Side-chain swaps in a minibinder against a HicA family toxin

The target is a type II toxin-antitoxin system HicA family toxin.

Target sequence: MRFRGLYRRDGSKCLTRKFPVDAPRSRVIKALEILGFRLVREREHIAMVRENADGSKTPLTMPGHPKIKSSTLRTICTKAGISRDDFLRAYNQT

Starting binder sequence: QPTIKVEKDKNISDVRVSGNRISFTVLHRGEPRRITVEFDSPIDVSTSSLFLFLDSKEGLVILSLYDKDDNVLFQAVIELN

Predicted structure:
Amino acid sequence: MRFRGLYRRDGSKCLTRKFPVDAPRSRVIKALEILGFRLVREREHIAMVRENADGSKTPLTMPGHPKIKSSTLRTICTKAGISRDDFLRAYNQT
Amino acid sequence: QPTIKVEKDKNISDVRVSGNRISFTVLHRGEPRRITVEFDSPIDVSTSSLFLFLDSKEGLVILSLYDKDDNVLFQAVIELN
Repeated sequence: MRFRGLYRRDGSKCLTRKFPVDAPRSRVIKALEILGFRLVREREHIAMVRENADGSKTPLTMPGHPKIKSSTLRTICTKAGISRDDFLRAYNQT
Repeated sequence: QPTIKVEKDKNISDVRVSGNRISFTVLHRGEPRRITVEFDSPIDVSTSSLFLFLDSKEGLVILSLYDKDDNVLFQAVIELN
């Protein structure tokens, strides 16, 4: 019998494809650092930058709340070109 | 005078937002530079927040525009050379 943990339909899921709700700020920052972002400042807003292989730079900013909304995570990943799977993989390492 | 809510570094001055444009002056290593960024849609100054951060070591300005619900509308990195 073949296990399919990637999908809920067979009941053997091992992976959620949803962004976390109210993710701790420090955990989000660590996940983004795993994805290559460098923290530039952490004040009322958090600013990070990744230098890409082609020399271009990708900015990422988010509100500096202690907990980050799932909608915020979705938006920053979309704007920064981070796939949901890549973010969740990094986030789960923290 | 109608102004957008702005959070910025002290080396960034004269921030102007009109229509679909944001312009500002950045002083980096004693060299002032006027920068203009244009969007593909108008900026609602009454509900948006603008954030301008200078990474002076790397010579980068990080620009972010948020709506009233903390959704990022636009972000860019500007290299000062």

All structures and effects on binding here are computed from a model's assessment of the interface, not measured.

Q: The starting design is the first template, the running best on which each candidate is built. Binder F51 rests against target H45, and binder V77 against target K57 and P59. How does F51→Q + V77→Q fare?

A: It underperforms badly in silico, with no reliable bound arrangement. Making two nonpolar contacts polar may spoil the packing, but neither swap can be blamed alone.

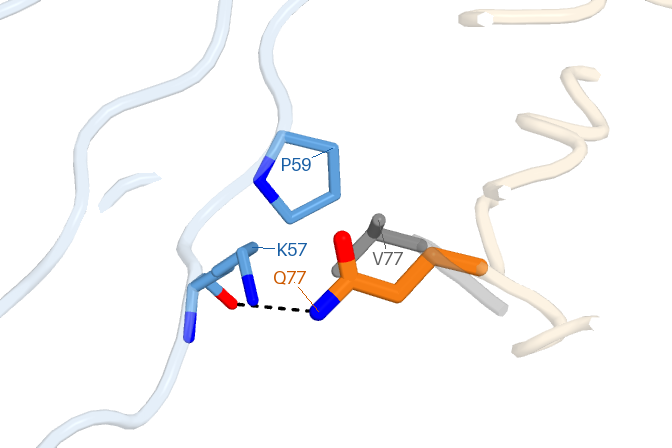
V77→Q beside target K57 and P59, with the old side chain gray, the new one orange and target residues blue. These views use one predicted model apiece and draw its polar contacts as dashes; the discussion ignores those that don't recur across predictions.

Q: Binder L60 touches target K57, while binder Y66 lies against target H45, T61, M62 and P63 and hydrogen-bonds to T61 and M62. What does L60→K + Y66→G do?

A: The calculation strongly disfavors it and cannot place the binder with confidence. Glycine removes a well-connected ring, and the new lysine may repel target K57; either could contribute.

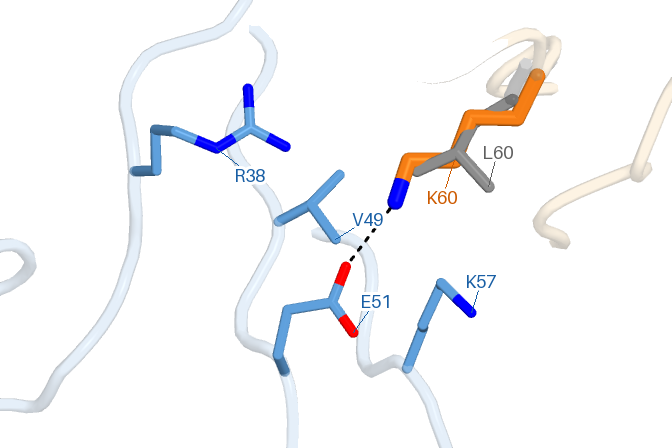
L60→K with target R38, V49, E51 and K57.

Q: Binder S64 touches and hydrogen-bonds to target T61, a partner it shares with binder Y66. What follows from S64→G + Y66→F?

A: This candidate far outperforms the template in silico and replaces it. G64 only grazes target T61, and F66 sits against target H45, T61 and M62 without tyrosine's hydrogen bonds. New hydrogen bonds join the binder's L54 backbone to target R41 and binder D70 to target H45. Trimming the side chains may let the surfaces settle together, though the credit cannot be divided.

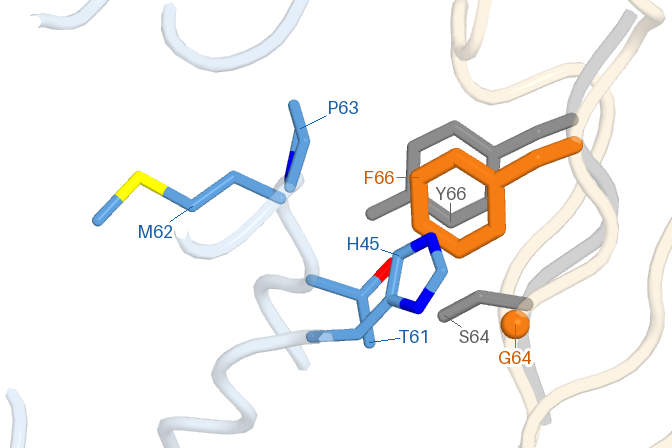
S64→G + Y66→F with target H45, T61, M62 and P63.

Q: Binder V77 lies against target K57 and P59. How does V77→H compare?

A: It is predicted to bind much more weakly. Histidine keeps only target P59, and binder L54 and D70 lose their bonds to target R41 and H45, although other contacts form. A polar ring probably suits this spot less than an aliphatic side chain does.

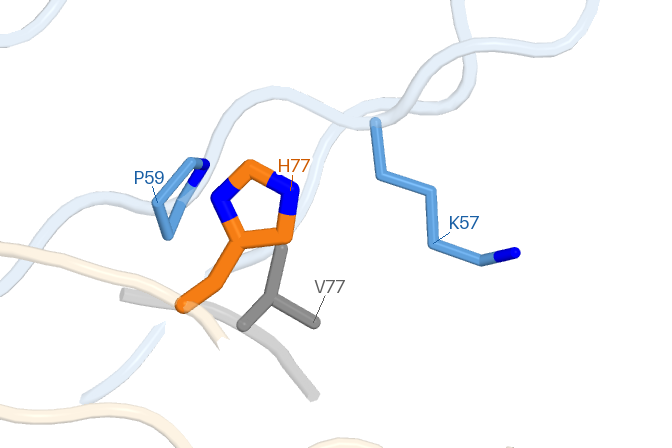
V77→H with target K57 and P59.

Q: Binder F51 contacts target H45, and binder F53 contacts target R41 and A47. What is the effect of F51→T + F53→A?

A: The pair is predicted to be very harmful, and no dependable complex emerges. Removing two rings from one strand presumably costs packing, but this candidate cannot show whether both matter.

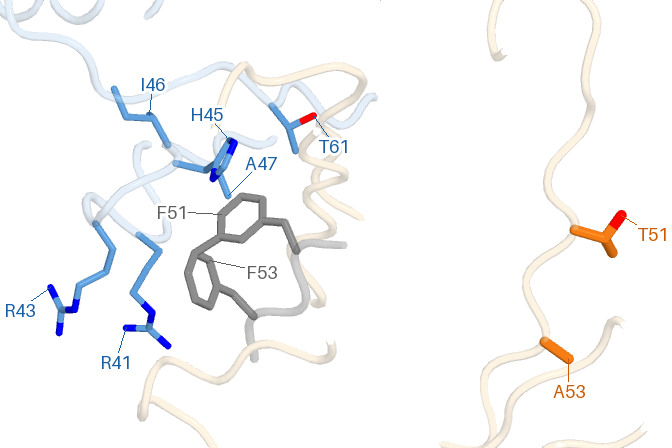
F51→T + F53→A laid onto the template's pose, with target R41, R43, H45, I46, A47 and T61.

Q: Binder F66 touches target H45, T61 and M62. Binder Q75 hydrogen-bonds to target P59 and T61 and also touches target L60. What about F66→N + Q75→Y?

A: It is heavily disfavored by the calculation. N66 makes only a hydrogen bond to target H45. Y75 spreads over target P59, L60, T61 and K79, moving its hydrogen bonds to the backbone of target I76 and A80. These contacts apparently cannot replace the lost ring, the glutamine's bonds, or both.

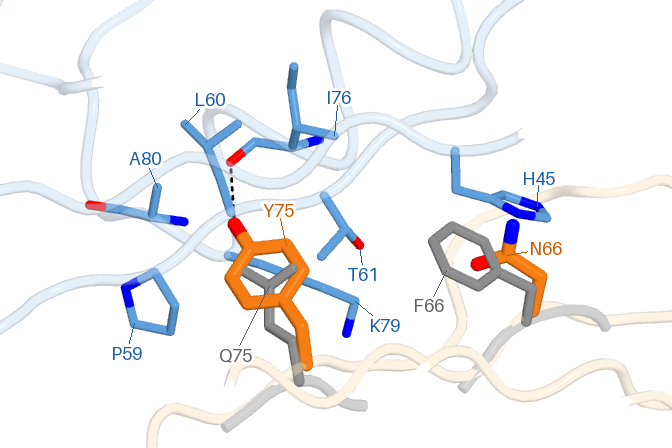
F66→N + Q75→Y with target H45, P59, L60, T61, I76, K79 and A80.

Q: Binder N71 sits in a loop and has no lasting contact with the target. What does N71→E do?

A: It is predicted to be helpful and joins the template. Glutamate forms a salt bridge with target K69, hydrogen-bonds to target S71 and T72, and rests on the latter. Its extra length and negative charge likely bring these partners within reach.

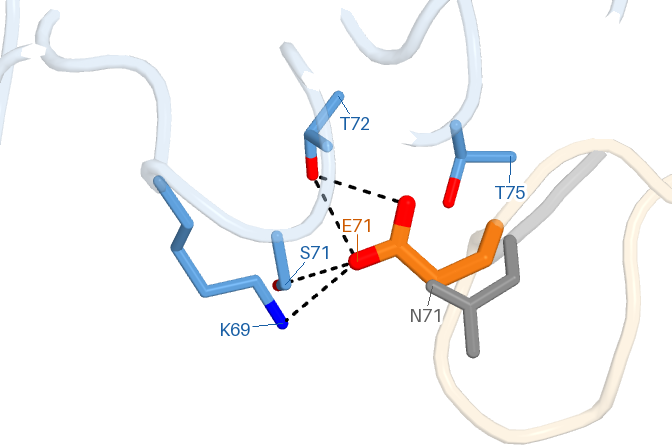
N71→E with target K69, S71, T72 and T75.

Q: Binder D70, in the same loop, hydrogen-bonds to target H45 and touches target P63, while binder F66 covers target H45, T61 and M62. How does F66→L + D70→N fare?

A: It underperforms severely in silico, leaving the binder's placement uncertain. Losing a ring and a charge together may undermine the contacts around target H45.

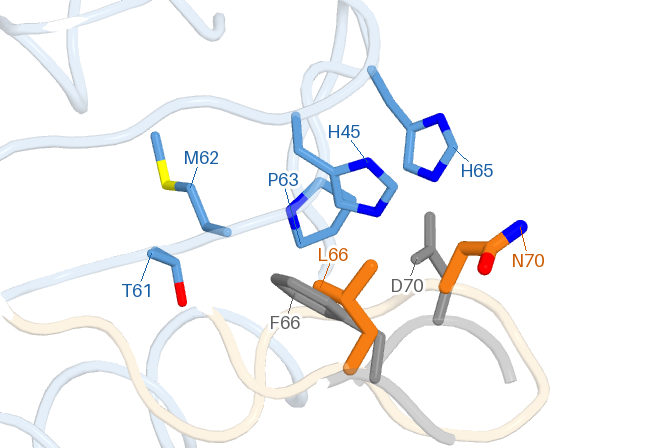
F66→L + D70→N laid onto the template's pose, with target H45, T61, M62, P63 and H65.

Q: In the current template, binder F53 lies against target R41 and R43. What happens with F53→A alone?

A: Predicted binding is far weaker, with no trustworthy bound structure. The ring likely gives the arginines a broad surface that a methyl group cannot. This swap could be enough to explain the earlier F51→T + F53→A result.

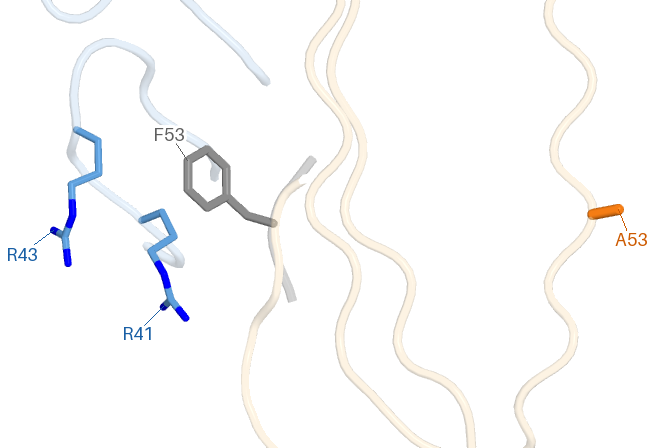
F53→A laid onto the template's pose, with target R41 and R43.

Q: Binder F66 projects from a strand toward target H45, T61 and M62. How does F66→L fare when binder D70 is left in place?

A: It underperforms in silico, though less severely than it does together with D70→N. Leucine touches target H45 and P63 but gives up T61 and M62. Binder D70 also loses its hold on target H45, and binder D55 parts from target V40. A smaller, branched side chain seems to fill this site less well than a flat ring. The milder loss suggests that D70→N adds a cost of its own in the pair.

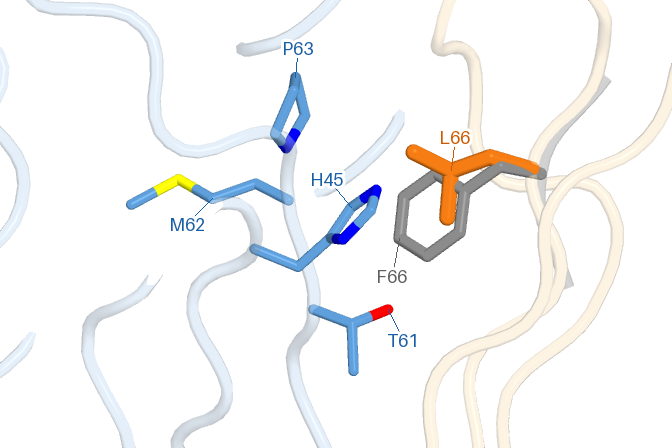
F66→L with target H45, T61, M62 and P63.

Q: F53→D puts a negative charge where the binder's ring meets target R41 and R43. What is the outcome?

A: The calculation strongly disfavors it and finds no convincing complex. Opposite charge apparently cannot stand in for aromatic packing here. Like alanine, aspartate lacks a broad face for an arginine to lie against, and it is also costly to strip of water.

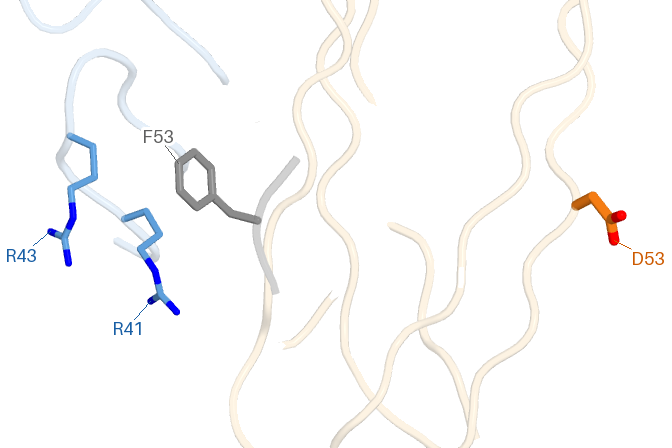
F53→D laid onto the template's pose, with target R41 and R43.

Q: Binder E7, on the first strand, rests on target E44 and hydrogen-bonds to target E44 and H45. Binder L73, on the last strand, bonds to target K79 through its own backbone. What does E7→K + L73→Q do?

A: The pair is predicted to be harmless but brings no gain, so the template stays. K7 trades the hydrogen bonds for a salt bridge with target E44, perhaps a roughly even exchange. Q73 keeps the bond to target K79, as is reasonable for a contact that does not use the binder's side chain.

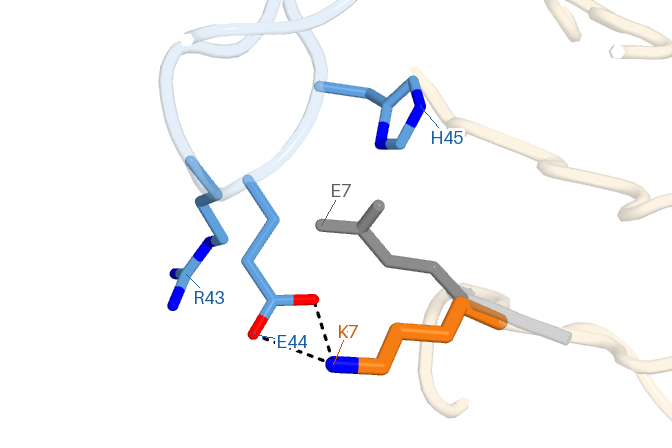
E7→K with target R43, E44 and H45.

Q: Near the end of the chain, binder E79 lies against target K57 and forms a salt bridge with it. How does E79→H compare?

A: It performs about the same in silico and is not carried forward. Histidine still touches target K57, without the salt bridge. That charge pair probably contributes little, as is common where water can compete for both partners.

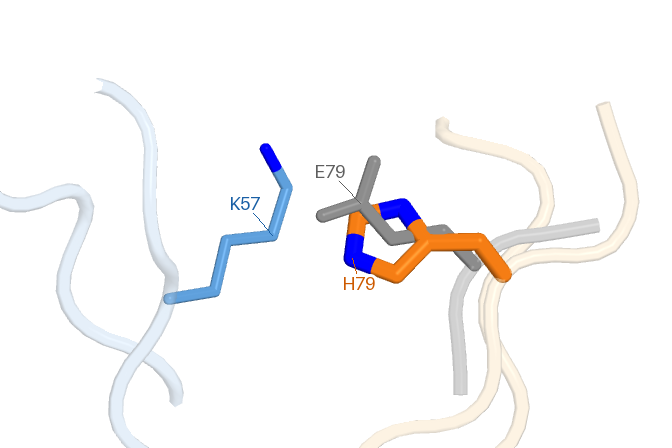
E79→H with target K57.

Q: F66→W enlarges the binder ring that meets target H45, T61 and M62. What is its effect?

A: This candidate is predicted to bind far more weakly. Tryptophan hydrogen-bonds to target T61 and touches target T61, M62, P63 and T72, but neither it nor binder D70 contacts target H45 any longer. The double ring may be too bulky to preserve the arrangement around that histidine, and its additional partners do not appear to compensate.

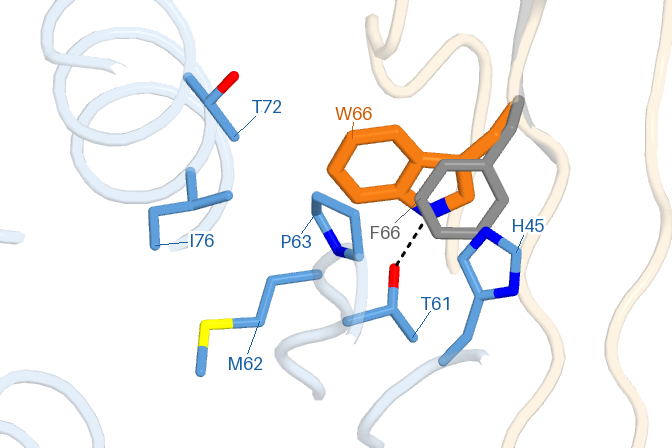
F66→W with target H45, T61, M62, P63, T72 and I76.

Q: Binder A76, on the last strand, makes only glancing contact with target P59. What follows from A76→M?

A: The calculation has no real preference, and the template keeps alanine. Methionine, too, just brushes target P59. Side chains alternate direction along a strand, so with binder Q75 and V77 facing the target, the added bulk probably points elsewhere.

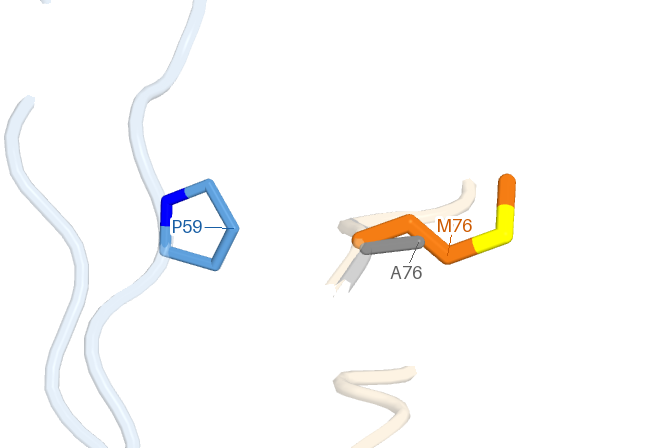
A76→M with target P59.

Q: In the current template, binder F51 lies across target H45, I46, A47 and T61. What does F51→T do by itself?

A: It is predicted to bind more tightly and becomes the template. Threonine touches only target H45. Elsewhere, binder I62 gains contact with target V49, and binder D70 leaves target P63. The contacts do not clearly explain the gain, though a smaller side chain may ease crowding. The result also points to F53→A as the likely liability in the earlier pairing of these swaps.

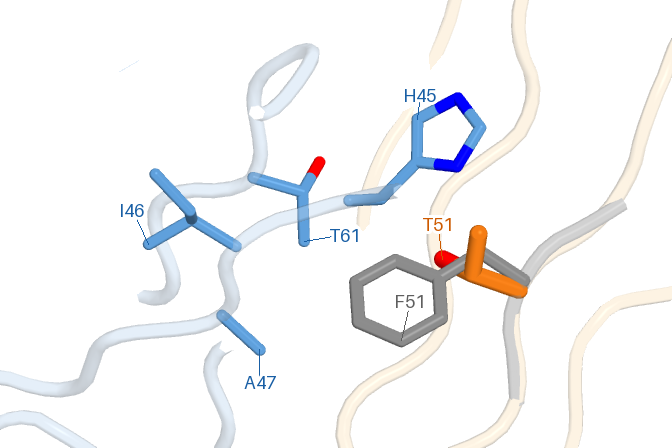
F51→T with target H45, I46, A47 and T61.

Q: Binder V77 still rests on target K57 and P59. How does V77→L fare?

A: It is level with the template in silico, and valine stays. Leucine keeps both partners and also reaches target V49, while binder E79 no longer lies against target K57. Taken with the histidine result, this suggests that the site accepts a little more size if the side chain remains aliphatic.

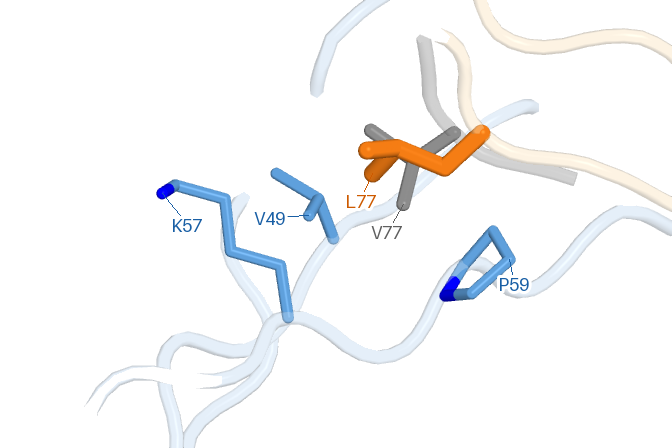
V77→L with target V49, K57 and P59.

Q: Binder D9, in a loop, forms a salt bridge with target R41, and binder F66 touches target H45, T61 and M62. What happens with D9→S + F66→Y?

A: Predicted binding is essentially unchanged, and neither swap is kept. S9 holds target R41 by a hydrogen bond instead. Y66 lies against target H45 and M62 and hydrogen-bonds to target T61 and the M62 backbone. Tyrosine thus seems acceptable in this setting, which hints that S64→G matters in the earlier gain from S64→G + Y66→F, although no candidate tests it alone.

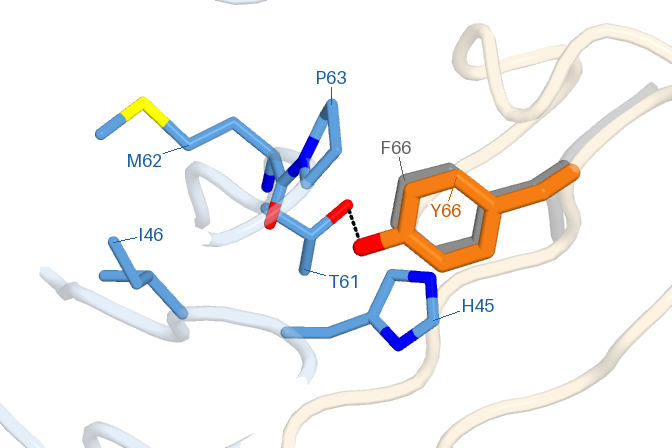
F66→Y with target H45, I46, T61, M62 and P63.

The best design overall carries F51→T + S64→G + Y66→F + N71→E. It far outperforms the starting design in silico, and its interface is predicted with confidence.

Final binder sequence: QPTIKVEKDKNISDVRVSGNRISFTVLHRGEPRRITVEFDSPIDVSTSSLTLFLDSKEGLVILGLFDKDDEVLFQAVIELN

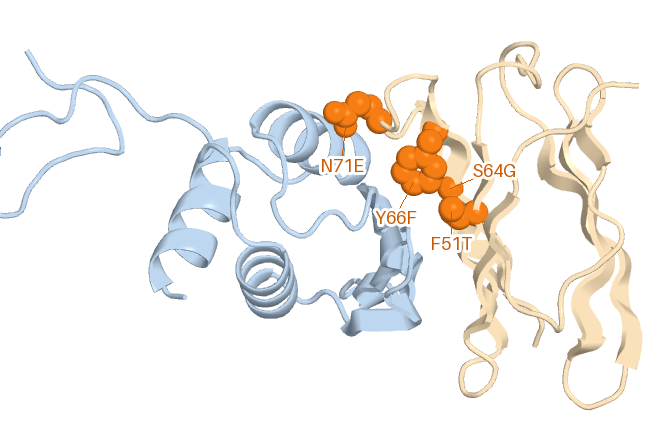
The whole final complex, with the target pale blue, the binder pale orange and the side chains that differ from the start as orange spheres.

Against this target, the predictions favor an interface built around two aromatic binder residues. Position 53 calls for phenylalanine, which in the final design lies against target R41, H45 and A47. Position 66 calls for a single ring that meets target H45, T61 and M62, with phenylalanine preferred over leucine or tryptophan and tyrosine apparently tolerated. Small residues are favored nearby: threonine at binder position 51, and glycine at 64, which is introduced only together with F66.

Around this core, the calculation favors glutamate at binder position 71, reaching target K69, S71 and T72, and valine or leucine at binder position 77, against target K57 and P59. Binder D70, Q75 and L60 look worth keeping for their contacts with target H45, T61 and K57 respectively, though each is changed only alongside position 66. Binder positions 7, 9, 73, 76 and 79 appear more forgiving. The predictions argue against replacing the ring at binder position 53 with a small or acidic side chain, removing the ring at 66 or enlarging it to tryptophan, and putting a polar residue at 77.